A phenylalanine sits on a helix of our target, an antitoxin from Fusobacterium, and side chains from both the loops and the framework of a nanobody gather around it. That nanobody is our binder. Every structure and binding effect I describe is a computational prediction, with no measurement behind it.

Here is the target: MVLKFHYIKNKNNIFQSCEVNEKYKFISFYLHNPIDCKNFLKFTKKALEENLKKDISGEAVAAELDIEENKIIIYDIDTYFDGDEPDELLEIKKEDLIYILDRWIKFLEKPITDENYEEIFEMEDPVVKVLKDGKYVII

And here is the starting binder: QLQLVESGGGLVQAGGSMRLSCAASGTEKIIIMGWHRQAPGKQRELVAKIRGETLTYDDSVKGRFTISRDNTKNTVYLQMNSLKVEDTAVYYCAALARGEFVFLYWGQGTQVTVSS

Predicted complex (target, then binder):
Amino acid sequence: MVLKFHYIKNKNNIFQSCEVNEKYKFISFYLHNPIDCKNFLKFTKKALEENLKKDISGEAVAAELDIEENKIIIYDIDTYFDGDEPDELLEIKKEDLIYILDRWIKFLEKPITDENYEEIFEMEDPVVKVLKDGKYVII
Amino acid sequence: QLQLVESGGGLVQAGGSMRLSCAASGTEKIIIMGWHRQAPGKQRELVAKIRGETLTYDDSVKGRFTISRDNTKNTVYLQMNSLKVEDTAVYYCAALARGEFVFLYWGQGTQVTVSS
Repeated sequence: MVLKFHYIKNKNNIFQSCEVNEKYKFISFYLHNPIDCKNFLKFTKKALEENLKKDISGEAVAAELDIEENKIIIYDIDTYFDGDEPDELLEIKKEDLIYILDRWIKFLEKPITDENYEEIFEMEDPVVKVLKDGKYVII
Repeated sequence: QLQLVESGGGLVQAGGSMRLSCAASGTEKIIIMGWHRQAPGKQRELVAKIRGETLTYDDSVKGRFTISRDNTKNTVYLQMNSLKVEDTAVYYCAALARGEFVFLYWGQGTQVTVSS
């Protein structure tokens, strides 16, 4: 998985953006919380570090900590509200998500002095599963 | 925290109409609000929801049920027309709301009984 932290210009606004391989888009959706993003992400990071049984869902995606398997399960927030079995889910190691969150929070706190500044880094590929014929298959 | 208060429900003849209401009170920002139902011996299922300006309906109620919202009161309504016996269920208001985290809140449920 390749992540890019960079800036996007929208008329008179500049904002931080995370790009990721389309297959892993739920990671980007989790990082993009438009209001109170830093506070949410800091609290999420602390909850993961301390193995707190908290709902760490964002506005676009649900997120569940599996303490026994040491992983986070991420899927569409509408599916979470609906109470349906997710059509697609992403599984990421807890420590990998903590590292991404720590790095993202630091990027959000960075003063915008160069609008072309970017950070590109690789992580181990998360597992993406899709529901086929009543069971999940890795894609 | 968020509290959901449901009103409406009761007994109605098949082909009849009924309106459910759900008022949300609290300080959290509501992201999604809507209705689920649970018939005897069945799993709870989505009936209708509102997210922003987007309305979503289960296929079994499309064209018969209408979800609407009063933004000034944080209240959603479910207008149920052309009611069928298979619409008999406990109807639950649900809201997905954000504080520090996103939480899914449930109302107490209201019984809807459609008689033939």

Numbering is sequential along each chain, rather than by an antibody scheme. The phenylalanine is target Phe81, flanked on its helix by Ile77, Asp78, Tyr80 and Asp82. The binder's CDR3 also reaches a target loop running from Asp55 to Glu59, and a helix bearing target Phe40 and Phe43. We compare each design with the baseline, the best binder so far.

We begin in the binder's CDR1, with Lys29 to Phe. With this edit in place, the target is predicted to be engaged better than by the starting binder. Neither side chain holds a lasting contact with the target, so the contacts don't explain the gain. Phe29 joins the baseline.

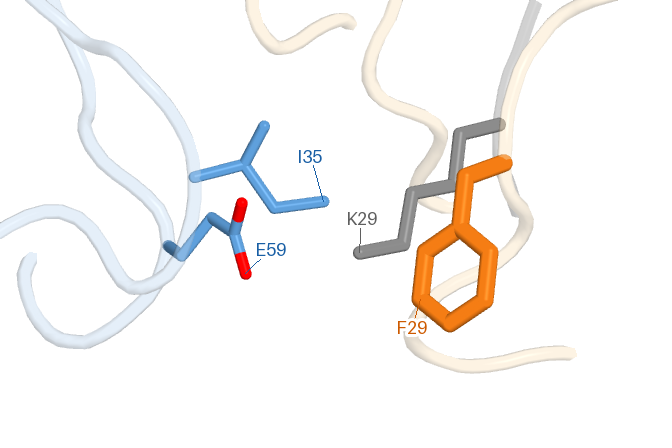
Binder Lys29 to Phe, with the old side chain in gray, the new one in orange, and target Ile35 and Glu59 in blue. In every panel, a dashed line is a polar contact in that particular model; the text goes by what most predictions agree on, which may be fewer bonds.

In CDR3, the Phe103 to Ile variant is expected to bind about as strongly as the baseline. The ring rests against target Asp55, whereas isoleucine finds no regular partner. Elsewhere, binder His36 gains a hydrogen bond to the backbone of target Asp82. The ring's contact seems dispensable, and the baseline stays.

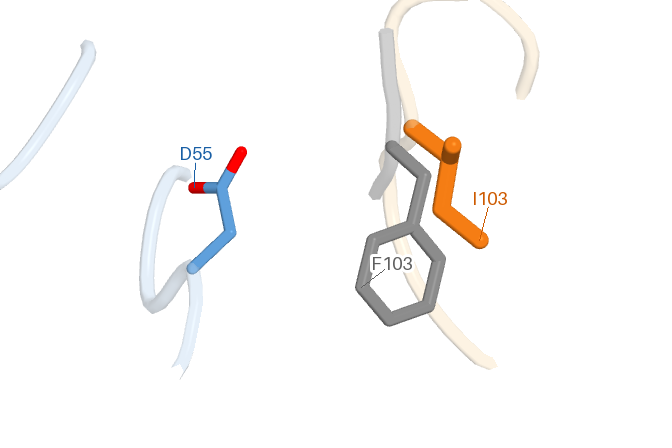
Binder Phe103 to Ile, beside target Asp55.

Next door comes Val102 to Thr: a predicted improvement on the baseline. Valine lies against target Gly58 and Glu59. Threonine sits instead against target Asp55 and Ser57, making a backbone-to-backbone hydrogen bond with the former and a hydrogen bond to the backbone of the latter. It has valine's branched shape with a hydroxyl replacing a methyl, which plausibly suits a loop with exposed peptide groups.

Other binder residues shift too: Phe29 meets target Ile35, Ile32 meets target Ile77, and Arg98 hydrogen-bonds to target Asn33, while Phe101 leaves target Phe40 and Phe103 leaves target Asp55. We carry Thr102 forward.

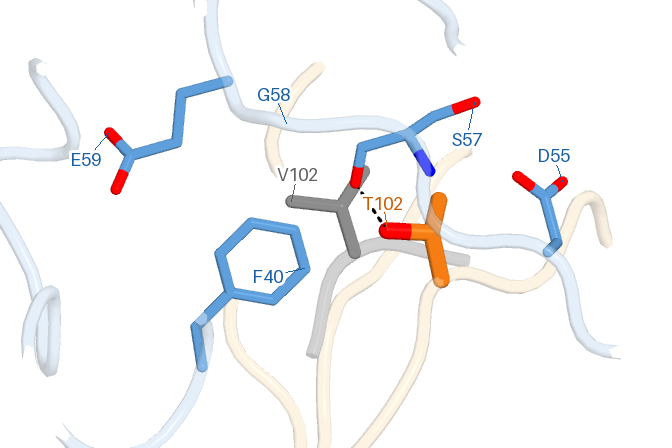
Binder Val102 to Thr, with target Phe40, Asp55, Ser57, Gly58 and Glu59.

With Met33 to Val in CDR1, modelled binding is far worse than the baseline's. Both side chains only graze target Phe81, so the direct contact explains little. The effect may be indirect: binder Phe29, Ile32 and Leu96 lose touch with target Ile35, Ile77 and Phe81 respectively, although other contacts form. The baseline keeps its methionine.

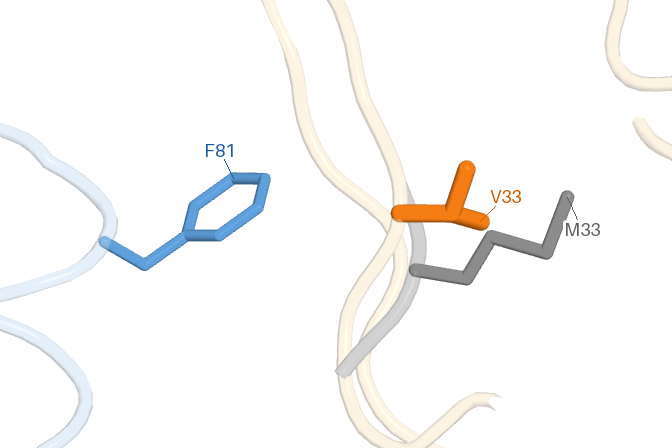
Binder Met33 to Val, near target Phe81.

The design pairing Leu96 to Phe with Thr102 to Glu, both in CDR3, is predicted to bind much less strongly than the baseline. The larger ring keeps leucine's contacts with target Ile77, Tyr80 and Phe81, and adds Gly58. But glutamate loses threonine's hydrogen bonds, and binder Arg98 loses its salt bridge to target Glu59. A negative charge near target Asp55 may be unwelcome, or the ring may crowd its neighbours. We cannot separate the edits, and neither is kept.

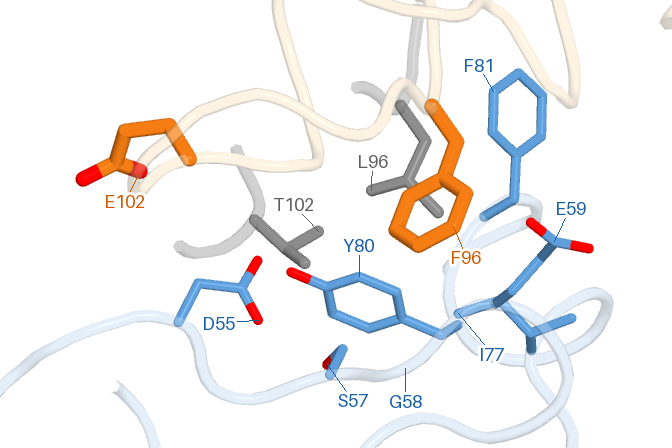
Binder Leu96 to Phe and Thr102 to Glu, with target Asp55, Ser57, Gly58, Glu59, Ile77, Tyr80 and Phe81.

Now Ile31 to Leu in CDR1, together with Arg98 to Lys in CDR3: a computed regression from the baseline. Leucine touches target Glu59 just as isoleucine does. Arginine, however, hydrogen-bonds to target Asn33 and the backbone of Ile35, pairs with Glu59 and leans on Phe40, while lysine retains only Phe40. Lysine has the charge but lacks arginine's broad fan of hydrogen-bond donors, a plausible cause that this pair doesn't isolate. We drop both.

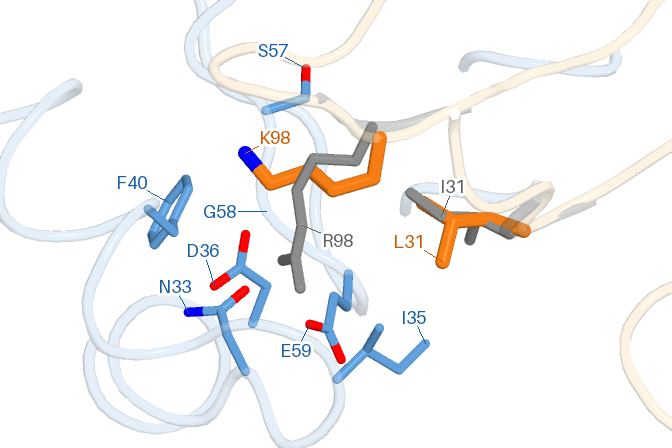
Binder Arg98 to Lys and Ile31 to Leu, among target residues including Asn33, Ile35, Phe40 and Glu59.

With Lys49 to Arg in CDR2 and Glu100 to Ser in CDR3, the target is predicted to be engaged about as well as by the baseline. Arginine preserves the salt bridges to target Asp78 and Asp82, and serine still touches target Phe43. Some neighbouring contacts change, but either positive side chain appears to suit this acidic patch. The baseline is unchanged.

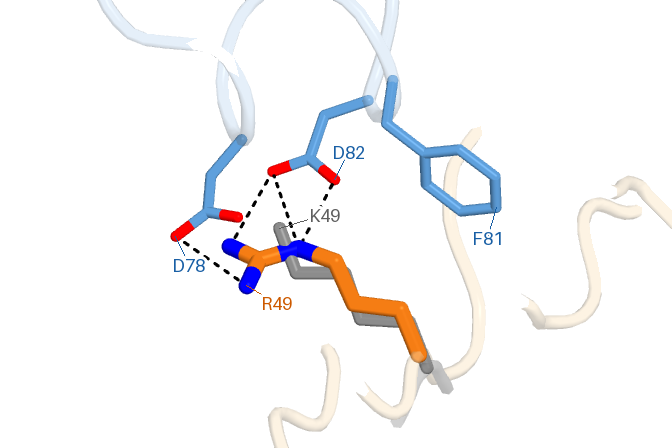
Binder Lys49 to Arg, with target Asp78, Phe81 and Asp82.

The binder carrying Phe29 to Ile and Phe101 to Gly is expected to bind less strongly than the baseline. Isoleucine maintains the contact with target Ile35. In CDR3, the Phe101 ring nestles among target Phe43, Ala47, Lys54 and Ile56, whereas glycine merely brushes Phe40 and Phe43. Binder Thr102 also loses its backbone bond to target Asp55. Emptying that largely hydrophobic patch and loosening CDR3 could account for the result, though either edit may contribute. Neither goes forward.

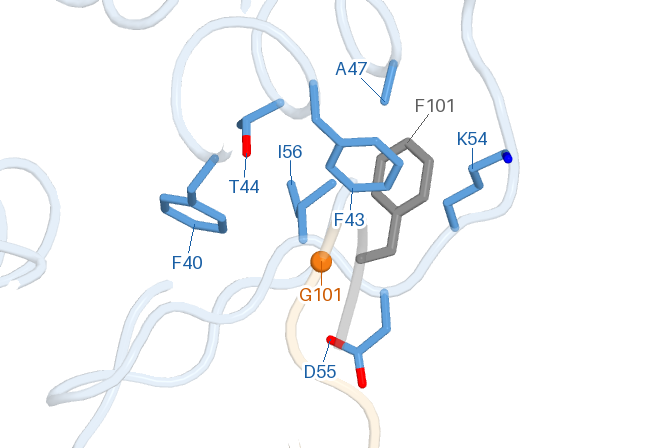
Binder Phe101 to Gly, among target residues including Phe40, Phe43, Ala47, Lys54 and Ile56.

Take Phe101 to Gln with Thr102 to His: in the prediction, a step back from the baseline. Polar glutamine gives up the ring's seat and only skims target Lys54 and Asp55. Histidine makes no persistent contact, so threonine's hydrogen bonds disappear too. This stretch of CDR3 seems to lose its hold, and we set the pair aside.

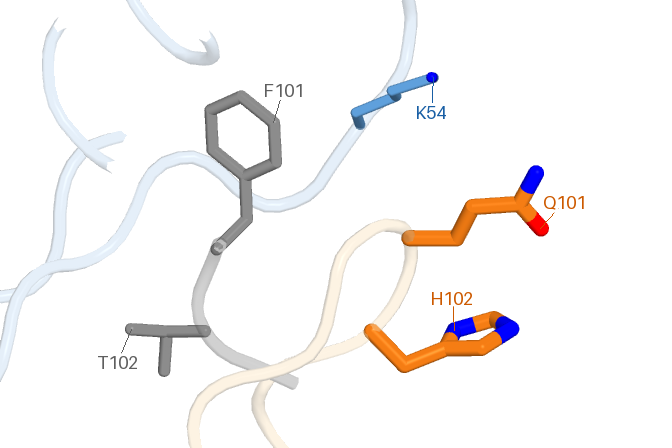
Binder Phe101 to Gln and Thr102 to His near target Lys54, with the old binder laid onto the new pose.

With Ile32 to Leu in CDR1, computed binding is worse than the baseline's. Isoleucine spans target Ile77 and Phe81, while leucine reaches only Phe81. These side chains are the same size and branch at different carbons, so shape probably matters against this helix. Ile32 stays.

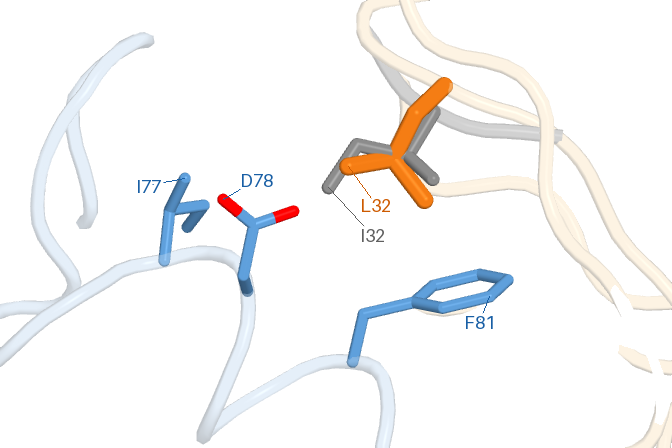
Binder Ile32 to Leu, with target Ile77, Asp78 and Phe81.

The design combining Phe101 to Gly with Thr102 to Pro is expected to bind far less strongly than the baseline. Neither new residue stays in touch with the target, so both the ring's packing and threonine's hydrogen bonds are gone. Proline has no hydroxyl or backbone NH to offer, and beside a flexible glycine it may reshape the loop. Both edits are discarded.

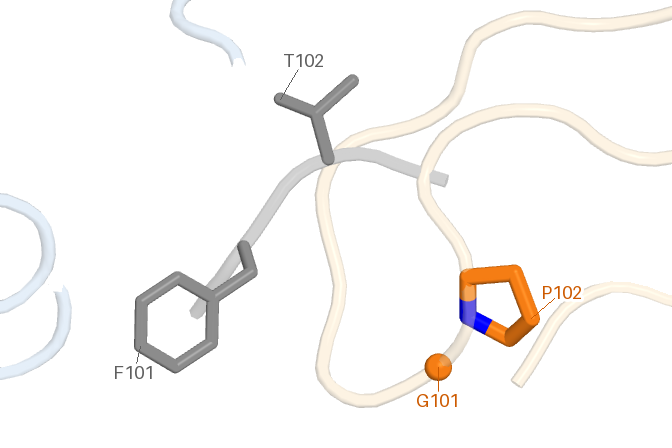
Binder Phe101 to Gly and Thr102 to Pro, with the old binder laid onto the new pose.

Next, Leu96 to Val: a predicted regression from the baseline. Valine still meets target Tyr80 and Phe81 but, being a carbon shorter, misses Ile77. As at binder position 32, reaching that hydrophobic residue appears useful. We keep Leu96.

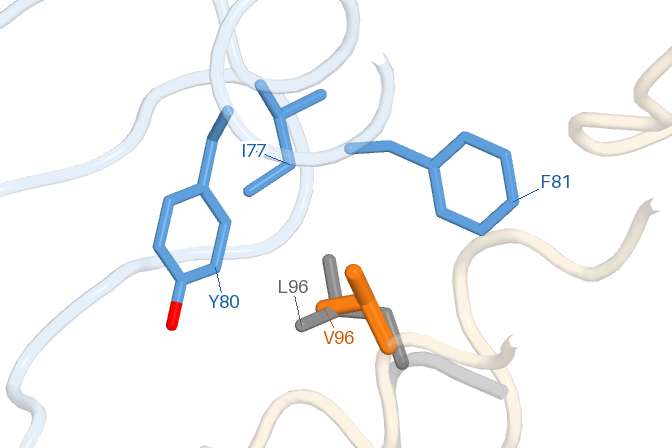
Binder Leu96 to Val, with target Ile77, Tyr80 and Phe81.

With Phe103 to Arg in place, modelled binding roughly matches the baseline's. Phenylalanine has no stable partner in this baseline, and arginine makes only glancing contact with target Asp55. Opposite charges approach without forming a salt bridge, and the baseline stands.

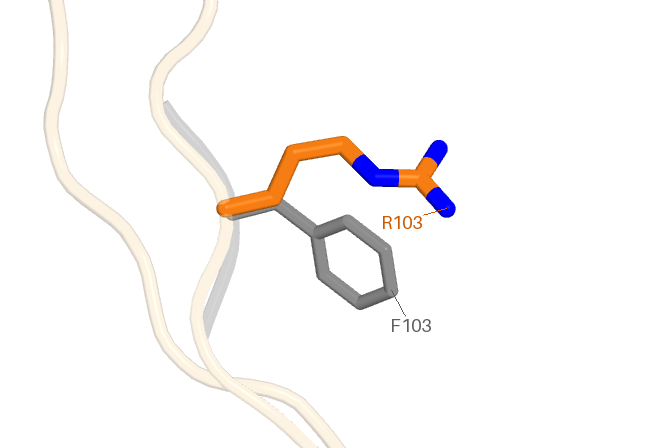
Binder Phe103 to Arg, with no target residue close enough to be drawn.

The variant with Arg98 to Lys and Thr102 to Val is predicted to engage the target much less strongly than the baseline does. This time lysine keeps the salt bridge to target Glu59, though not the hydrogen bonds to Asn33 and Ile35. Valine returns to target Gly58 and Glu59, giving up the bonds to Asp55 and Ser57. Either set of lost bonds could contribute, and we take neither edit.

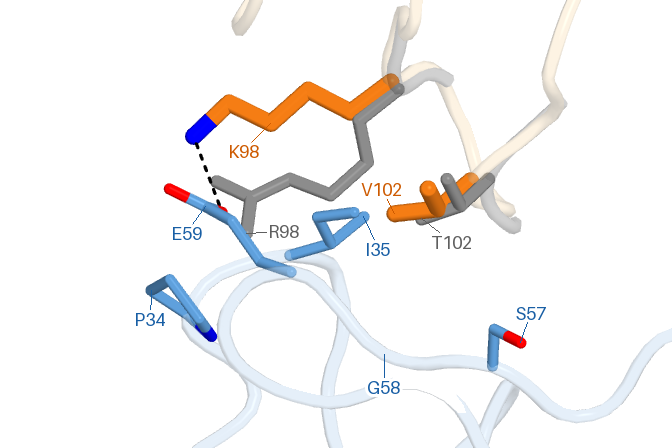
Binder Arg98 to Lys and Thr102 to Val near target Pro34, Ile35, Ser57, Gly58 and Glu59, with the old binder laid onto the new pose.

Now Met33 to Val together with Phe103 to Arg: a computed improvement on the baseline. Separately, the first is predicted to be very harmful and the second neutral. Valine still only grazes target Phe81, arginine only brushes target Asp55, and binder Leu96 loses its contact with target Phe81. The contacts don't explain the gain, which belongs to the pair. Both edits enter the baseline.

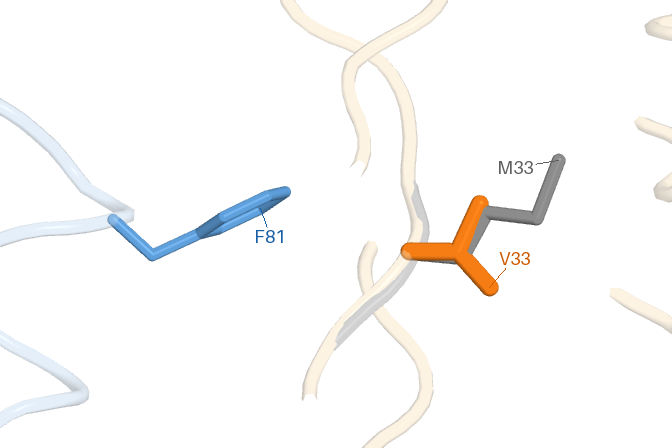
Binder Met33 to Val, beside target Phe81.

With Thr102 to His alone, the target is predicted to be engaged far worse than by the baseline. Histidine lies against target Phe40, Ser57, Gly58 and Glu59 and still hydrogen-bonds to the Ser57 backbone, but the backbone bond with Asp55 is lost. Binder Phe29, Ile32 and Leu96 also part from target Ile35, Ile77 and Tyr80 respectively. The bulkier side chain may unseat the binder, and Thr102 stays.

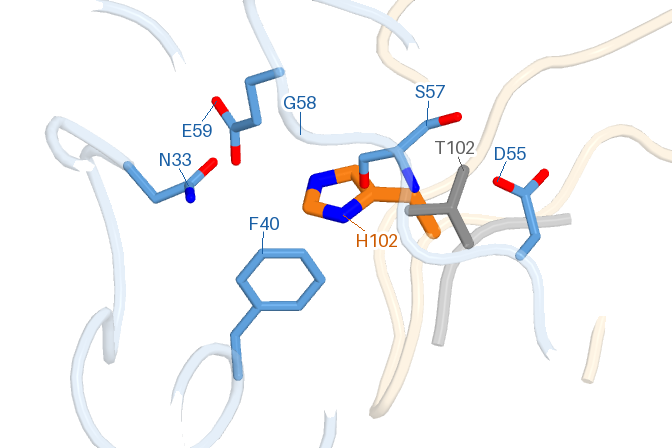
Binder Thr102 to His, with target Asn33, Phe40, Asp55, Ser57, Gly58 and Glu59.

The best design overall carries Lys29 to Phe, Met33 to Val, Val102 to Thr and Phe103 to Arg. It is predicted to bind far better than the starting binder, and its interface is modelled with confidence.

Here is its sequence: QLQLVESGGGLVQAGGSMRLSCAASGTEFIIIVGWHRQAPGKQRELVAKIRGETLTYDDSVKGRFTISRDNTKNTVYLQMNSLKVEDTAVYYCAALARGEFTRLYWGQGTQVTVSS

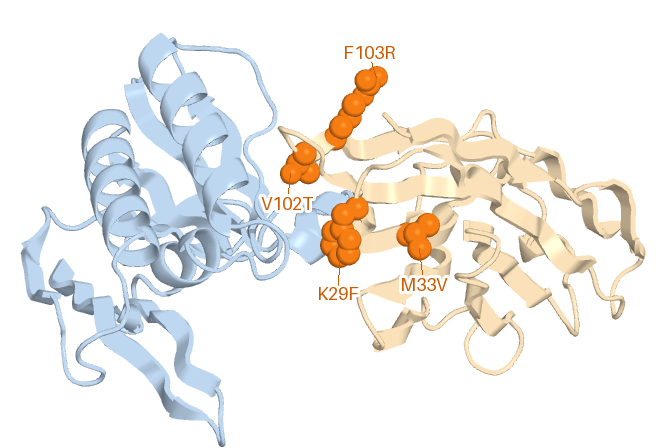
The whole final complex, with the target in pale blue, the binder in pale orange, and the side chains that differ from the start as orange spheres.

So what does this target want from a binder? The predictions favor a close fit around target Phe81, supplied by binder residues including Ile32, His36, Leu46, Ala94 and Leu104. They favor hydrophobic side chains that also reach target Ile77: isoleucine over leucine at binder position 32, and leucine over valine at 96. Facing target Asp78 and Asp82, either lysine or arginine serves at binder position 49.

Further along CDR3, they favor the small, polar Thr102, hydrogen-bonded to the backbone of target Asp55 and Ser57. Paired edits also point, less firmly, to a large hydrophobic side chain at binder position 101, against target Phe43, Ala47 and Ile56, and to arginine over lysine at binder position 98. In CDR1, phenylalanine is preferred to lysine at 29.

What the predictions disfavor is glycine or glutamine at binder position 101, a bulky, acidic or nonpolar replacement for Thr102, and Val33 without Arg103 alongside it.